Designing a nanobody against a Kitasatospora recombinase domain

How can a binder grip a helical surface where charged side chains lie beside greasy ones? Charges need partners to repay the water they shed, while nonpolar patches need a close fit. This is the problem posed by the target, a resolvase/invertase-type recombinase catalytic domain-containing protein from Kitasatospora.

Target sequence: MTAPTARLAPAAYLRCFPFDPRGMAAHREALRRFANRLGLLAPTLYFDNGAPSAGVRPQLELLTRSVLDGQHRIVLVPGMWVFSTDERLARLITSTFAGANCRTVKLPDRFVSIPRPRSGSGSGARAA

Starting nanobody: QVQLVESGGGLVQVGGSLRLSCVVSGSISLLSLMGWYRQAPGKRREMVADIASSGSARYAGSVKGRFTISRDNAKKTSYLQMNNVKPEDTGVYYCRLRGAGSYWGQGTQVTVSS

In silico complex, binder last:
């Protein structure tokens, strides 16, 4: 019996700082709904709740390993700030993923159910 | 540019130990993986172990419990401690750096003799 074409699950990465369990839950639901809207498998979730962008981020490291191993073609995020409040560092991370054939996709604003900094222009407020 | 230099290969008796080192010259990306791969004659190059900058390590099943990978971020060096070596561990061992790019060392021969 020939198996159907295997599909790779997207990854989803989320980091809230300071620790925010309500925000984490809302973003998790939004990420799952968006993946479903795009016809993707349910995401593999990588959460560093309460971790500052300059600190240890074990789930980002695990995500990076999985991406480099070819386990994901897409990483879903609520915003690029999950990676770093320094846009240069965030671009280094997403470029690493792109080099491994994995595209980072930001949720549209309509899928975000909690207040967050304005996209792309919030400097430093979230990283600390 | 980025270069990787391996050392420590050679002849080792079955059940013996050997330690490989790999020094990176040049820039290392933020989210780098340092790893060791090996290739036996007539076989494909296979992953042996890798280690993230945090120290989180992963091993191929064939070497778990016998080999240990470590890294010194300040020295930009990875180490592969090979214990209780077996004949099937014979091959050329390559250091690899993964991240923003992918780089390989020249390889160092490990030969396990009885």
């Amino acid at each position: 019996m020939t198996a159907p074409t295997a599909r790779l699950a997207p990854a989803a990465y989320l980091r809230c700082f300071p620790f925010d369990p309500r925000g984490m839950a809302a973003h998790r639901e939004a990420l799952r709904r968006f993946a479903n809207r795009l016809g993707l498998l349910a995401p593999t979730l990588y959460f560093d709740n309460g971790a500052p962008s300059a600190g240890v981020r074990p789930q980002l490291e695990l995500l990076t390993r999985s991406v480099l191993d070819g386990q994901h073609r897409i990483v879903l995020v609520p915003g690029m700030w999950v990676f770093s409040t320094d846009e240069r560092l965030a671009r280094l991370i997403t470029s690493t993923f792109a080099g491994a054939n994995c595209r980072t996709v930001k949720l549209p604003d309509r899928f975000v159910s909690i207040p967050r900094p304005r996209s792309g222009s919030g400097s430093g407020a979230r990283a600390a | 540019q980025v270069q990787l230099v391996e050392s420590g290969g050679g002849l080792v008796q079955v059940g013996g130990s050997l330690r490989l080192s790999c020094v990176v010259s040049g820039s290392i990306s933020l989210l780098s993986l340092m790893g060791w791969y090996r290739q036996a004659p007539g076989k494909r190059r296979e992953m042996v172990a890798d280690i993230a900058s945090s120290g989180s390590a992963r091993y191929a099943g064939s070497v778990k419990g016998r080999f240990t990978i470590s890294r010194d971020n300040a020295k930009k060096t990875s180490y592969l401690q090979m214990n209780n070596v077996k004949p099937e561990d014979t091959g050329v061992y390559y250091c690899r750096l993964r991240g923003a790019g992918s780089y390989w060392g020249q390889g160092t021969q490990v030969t396990v003799s009885s």

Every structure and outcome here comes from computation, with no assay behind it. Numbering runs sequentially along each chain and follows no antibody scheme. Each round mutates the running best, initially the starting nanobody.

Q: Which way does predicted affinity move with S53D?

A: It stays about level. Ser53, in the binder's CDR2, hydrogen bonds to target Glu61, whereas aspartate finds no lasting partner. That bond appears dispensable here, but the mutation is not kept.

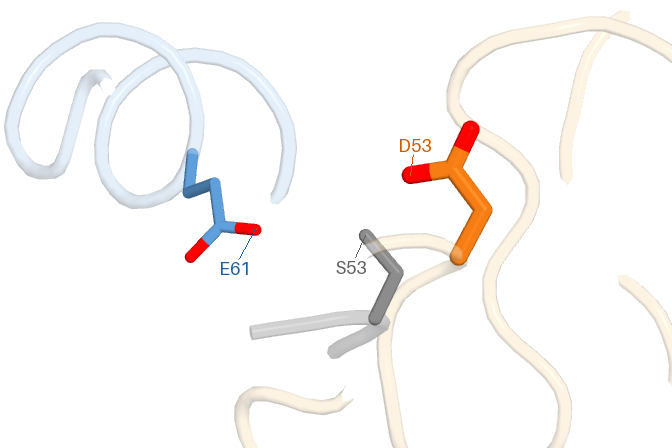
S53D near target Glu61, with the old side chain gray, the new one orange and target residues blue. The close-ups each come from a single predicted structure, whose polar contacts are dashed; some don't hold up in repeat predictions, and the text doesn't count them.

Q: Does D50T/R58L undermine the running best's modelled binding?

A: Yes, severely. In CDR2, Asp50 forms a salt bridge with target Arg65, and Arg58 with target Asp69. With both charges gone, the binder cannot be placed reliably. The charge pairing probably matters, though neither loss is isolated.

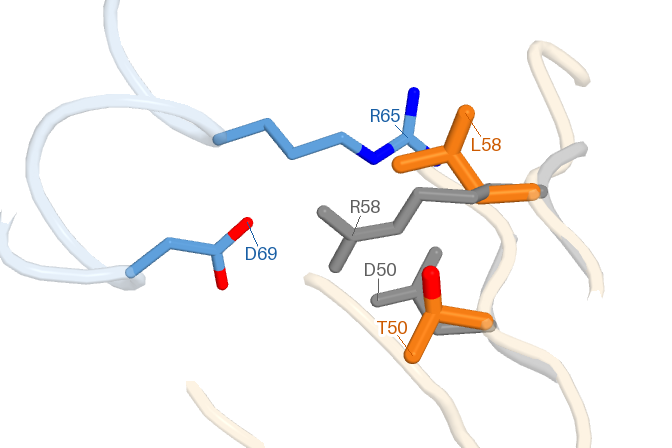
D50T/R58L overlaid on the earlier pose, with target Arg65 and Asp69.

Q: Does L30E improve or worsen predicted binding?

A: Neither; it looks neutral. Leu30 in CDR1 rests against target Ile93, and glutamate holds no consistent contact. The leucine seems to contribute little, though it stays.

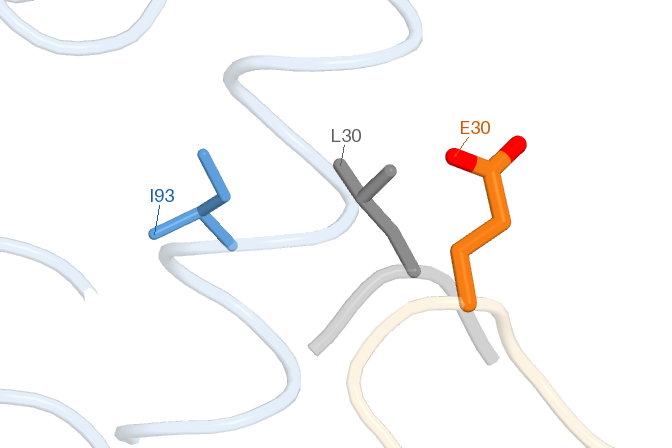
L30E beside target Ile93.

Q: Where does computed affinity go with L30Y/R58T?

A: Sharply downward, with no dependable pose. The mutations replace the leucine touching target Ile93 and remove the salt bridge to target Asp69. Since position 30 tolerated glutamate, losing Arg58 is the likelier cause, although tyrosine's bulk could contribute.

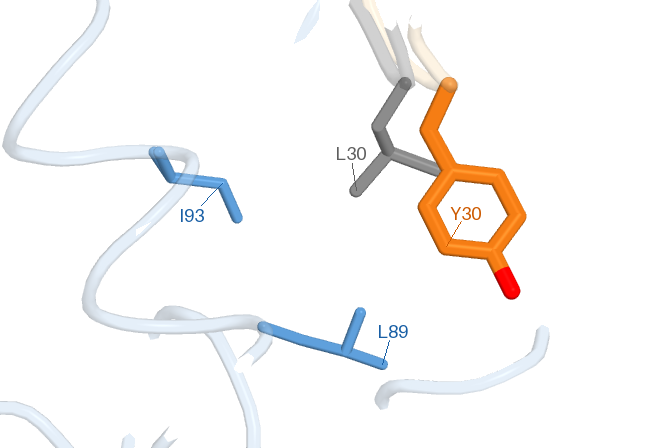
L30Y overlaid on the earlier pose, with target Leu89 and Ile93.

Q: Does L33N/S53L weaken the running best's predicted hold?

A: Yes, greatly, leaving the binding pose uncertain. Leu33 in CDR1 lay against target Arg65 and Leu68, and Ser53 bonded to target Glu61. Putting a polar group in a nonpolar contact and a greasy one beside a charge could each be costly.

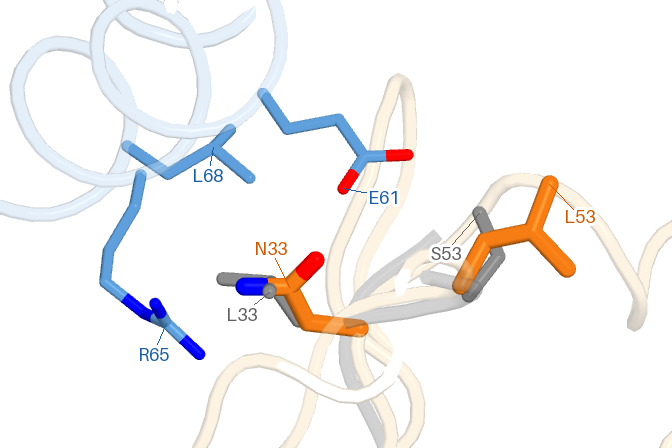
L33N/S53L overlaid on the earlier pose, with target Glu61, Arg65 and Leu68.

Q: Is I51L/G99T expected to help or hurt binding?

A: It hurts badly, and no trustworthy pose emerges. Ile51 in CDR2 only grazed target Arg65, as Gly99 in CDR3 did target Leu68 and Thr96. Such light contacts do not explain the drop; altered loop shapes might.

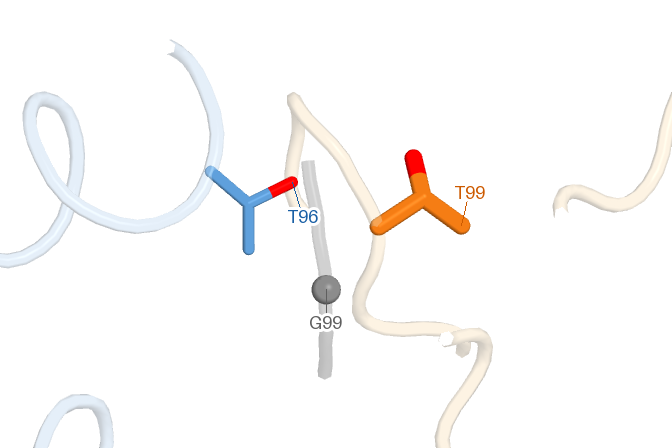
G99T near target Thr96.

Q: In which direction does L30D move predicted affinity?

A: Hardly anywhere. Like glutamate, aspartate gives up Leu30's contact with target Ile93 and gains nothing steady. This position may be exposed enough to leave a charge in water. Leucine remains.

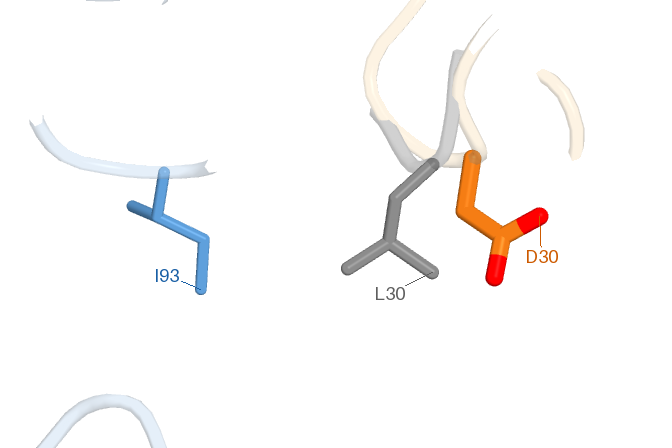
L30D beside target Ile93.

Q: Does A100S undercut the running best's modelled binding?

A: No, it keeps pace. Ala100 in CDR3 brushes target Thr96, and serine brushes both that residue and the target's Gly99. The added hydroxyl finds no evident partner and is not retained.

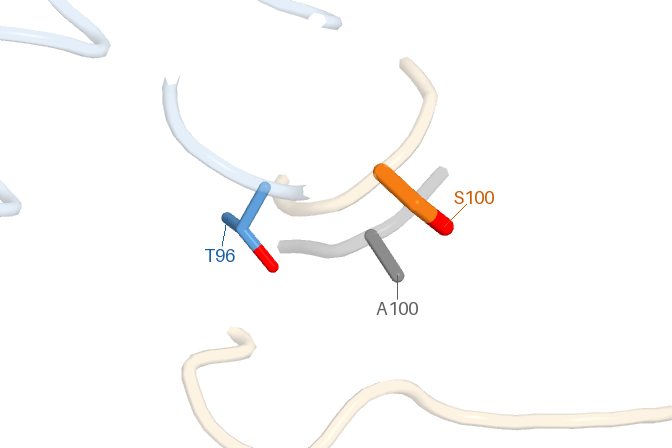
A100S near target Thr96.

Q: Does G99T alone improve or worsen predicted binding?

A: It worsens it. The binder's Gly99 skimmed target Leu68 and Thr96, while threonine gains a backbone hydrogen bond with Thr96. That does not explain the loss, so perhaps CDR3 needs glycine's flexibility. The drop is smaller than with I51L/G99T, suggesting that I51L added harm.

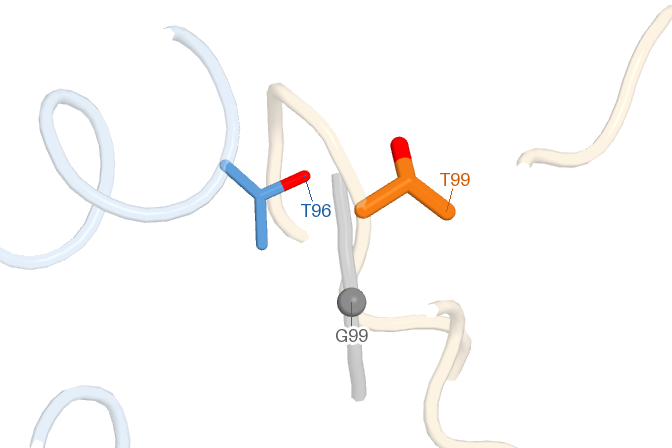
G99T beside target Thr96.

Q: Which way does modelled affinity shift with L33V/S53N?

A: Upward, making this the running best. Valine touches target Arg65 and Leu68 more lightly than leucine did, and Asn53 merely brushes target Glu61 where serine bonded to it. Thinner contacts do not account for the gain. The smaller valine may ease the fit, but neither mutation is tested alone.

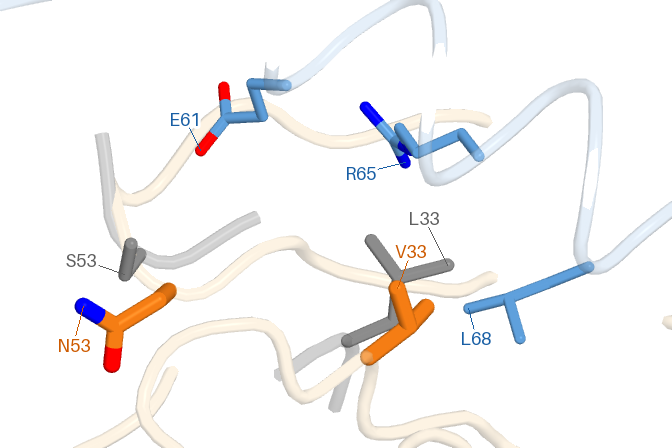
L33V/S53N with target Glu61, Arg65 and Leu68.

Q: Does V33T erode the running best's predicted binding?

A: Yes, it does. Threonine keeps valine's light touch on target Arg65 but loses the one on Leu68. The side chains are similar in shape, so a hydroxyl probably suits this spot less well than a methyl. Valine stays.

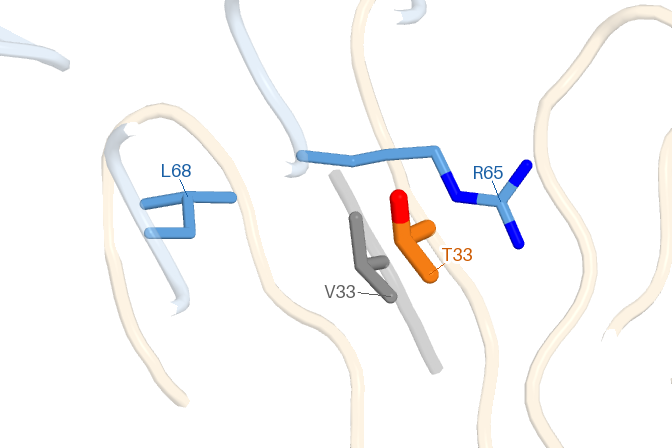
V33T with target Arg65 and Leu68.

Q: Is computed binding better or worse with A52N?

A: Better, and the mutation is carried forward. Ala52 in CDR2 sat against target Glu61 and Arg65; asparagine touches these and Leu62 only lightly. Meanwhile, binder Leu31 settles against Glu61 and Val33 against Arg65, so the benefit may come from a reseated CDR1.

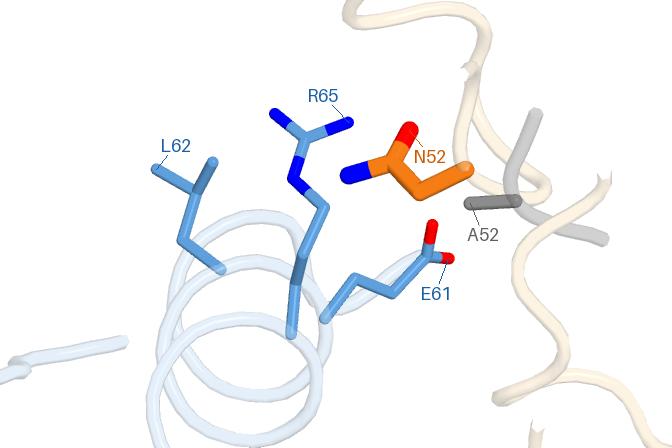
A52N with target Glu61, Leu62 and Arg65.

Q: Where does S56V take predicted affinity?

A: Nowhere much. Valine at this CDR2 position loses serine's side-chain hydrogen bond to target Arg65 but preserves the backbone one, which may be enough. Serine is kept.

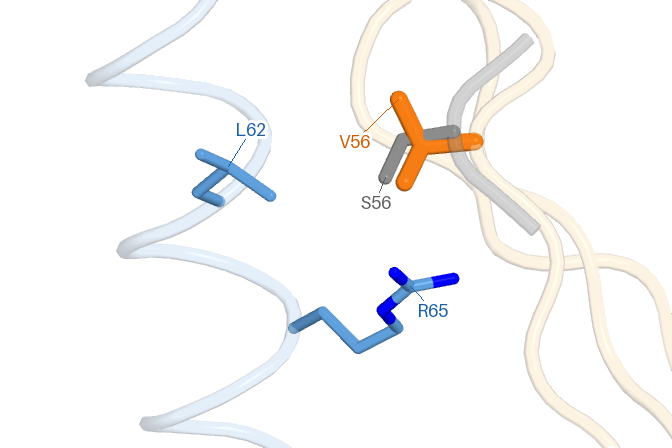
S56V with target Leu62 and Arg65.

Q: Does S56R/R98D undermine the running best's computed binding?

A: Yes, drastically, with no credible pose left. Arg98 in CDR3 formed a salt bridge with target Asp69, lay against target Leu68 and hydrogen bonded to its backbone. Aspartate would face a like charge there, as would Arg56 where serine bonded to target Arg65. Either repulsion could be responsible.

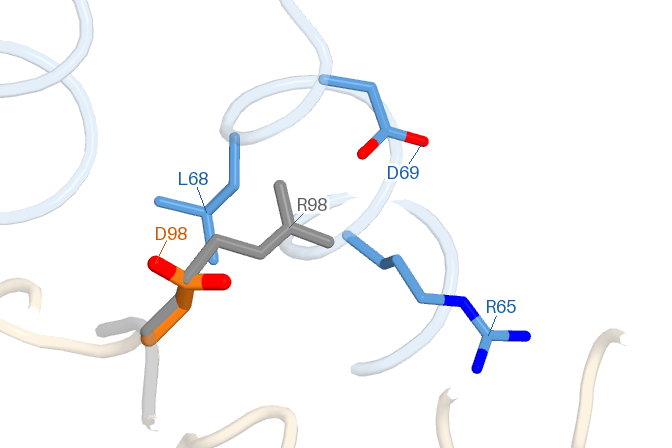
R98D overlaid on the earlier pose, with target Arg65, Leu68 and Asp69.

Q: Does L31I/N52A improve or worsen modelled binding?

A: It worsens it greatly. In CDR1, Leu31 contacted target Leu60, Glu61, Thr64 and Ile93; isoleucine keeps the last two and picks up Thr96. Ala52 only grazes target Glu61 and Arg65, and binder Val33 shifts from Arg65 to Leu68. Undoing A52N probably explains part of the loss, and isoleucine's branching near the backbone may add to it.

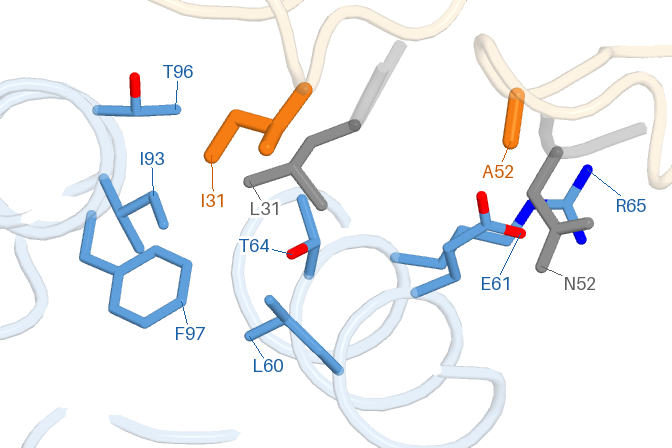
L31I/N52A with target Leu60, Glu61, Thr64, Arg65, Ile93, Thr96 and Phe97.

Q: Which way does expected affinity move with L30F/S56N?

A: Upward, giving a new running best. Leu30 had come to touch target Glu61 only faintly, whereas phenylalanine lies against target Leu60 and Ile93. Asn56 preserves serine's hydrogen bonding to target Arg65 and adds contact with Leu62. Binder Leu31 trades Leu60 and Glu61 for Thr96, and Asn53 now bonds to Glu61. Fuller nonpolar coverage plausibly helps, though credit cannot be divided between the mutations.

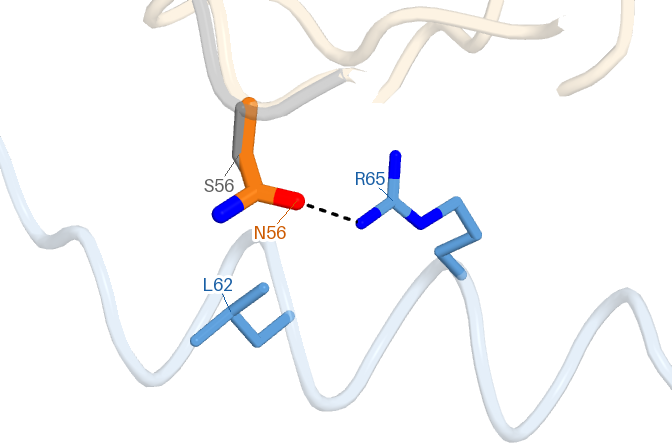
S56N with target Leu62 and Arg65.

Q: Does N53P/R58N compromise the running best's predicted binding?

A: Yes, heavily, and the binder adopts a different pose. Asn53's hydrogen bond to target Glu61 gives way to proline resting on target Thr96. Arg58 had bridged to target Asp69 and leaned on Arg65 despite their like charges, while asparagine has no stable contact. Losing that bridge may free the binder to move, though proline could also distort CDR2.

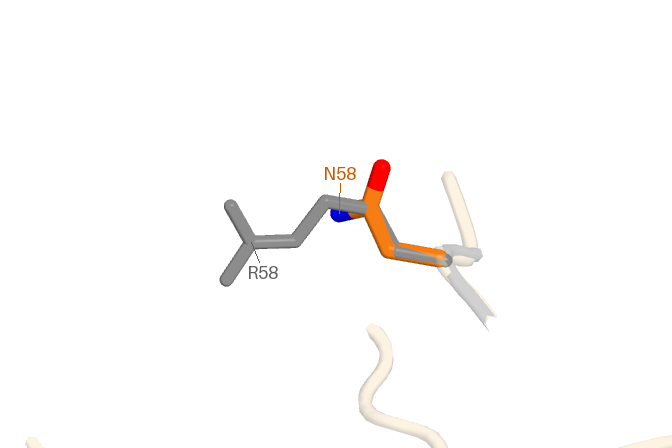
R58N, with the old binder overlaid on the new pose.

The best design overall carries L30F/L33V/A52N/S53N/S56N. It is predicted to bind far better than the starting nanobody, with a confidently modelled interface.

Final nanobody: QVQLVESGGGLVQVGGSLRLSCVVSGSISFLSVMGWYRQAPGKRREMVADINNSGNARYAGSVKGRFTISRDNAKKTSYLQMNNVKPEDTGVYYCRLRGAGSYWGQGTQVTVSS

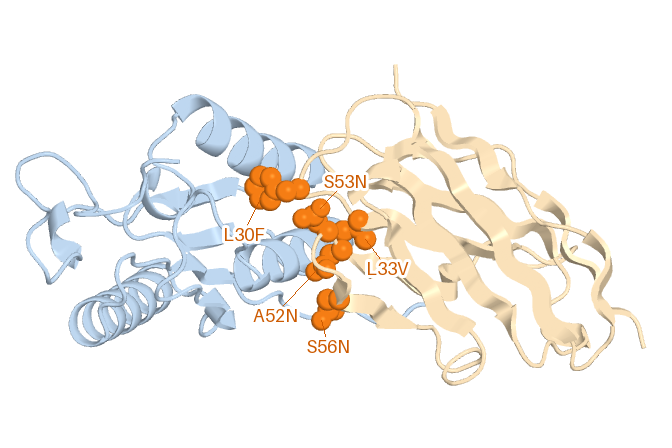
The final complex, with the target pale blue, the binder pale orange and side chains changed from the start as orange spheres.

The predictions favor a binder that pairs this target's charges: Asp50 facing target Arg65, and Arg58 and Arg98 facing target Asp69. Every variant lacking one of these fared far worse, although each also carried a second mutation. Small polar side chains suit CDR2, with Asn53 and Ser54 bonding to target Glu61, Asn56 to target Arg65, and Asn52 apparently helping CDR1 settle.

In CDR1, the predictions favor nonpolar side chains: Phe30 over target Leu60 and Ile93, Leu31 against target Thr64, Leu92, Ile93 and Thr96, and a compact Val33 beside target Arg65. They argue against a polar residue at binder position 33 and threonine in place of binder Gly99. Less certainly, they also discourage isoleucine at 31, leucine at 51, leucine or proline at 53, and new like charges facing target Arg65 or Asp69.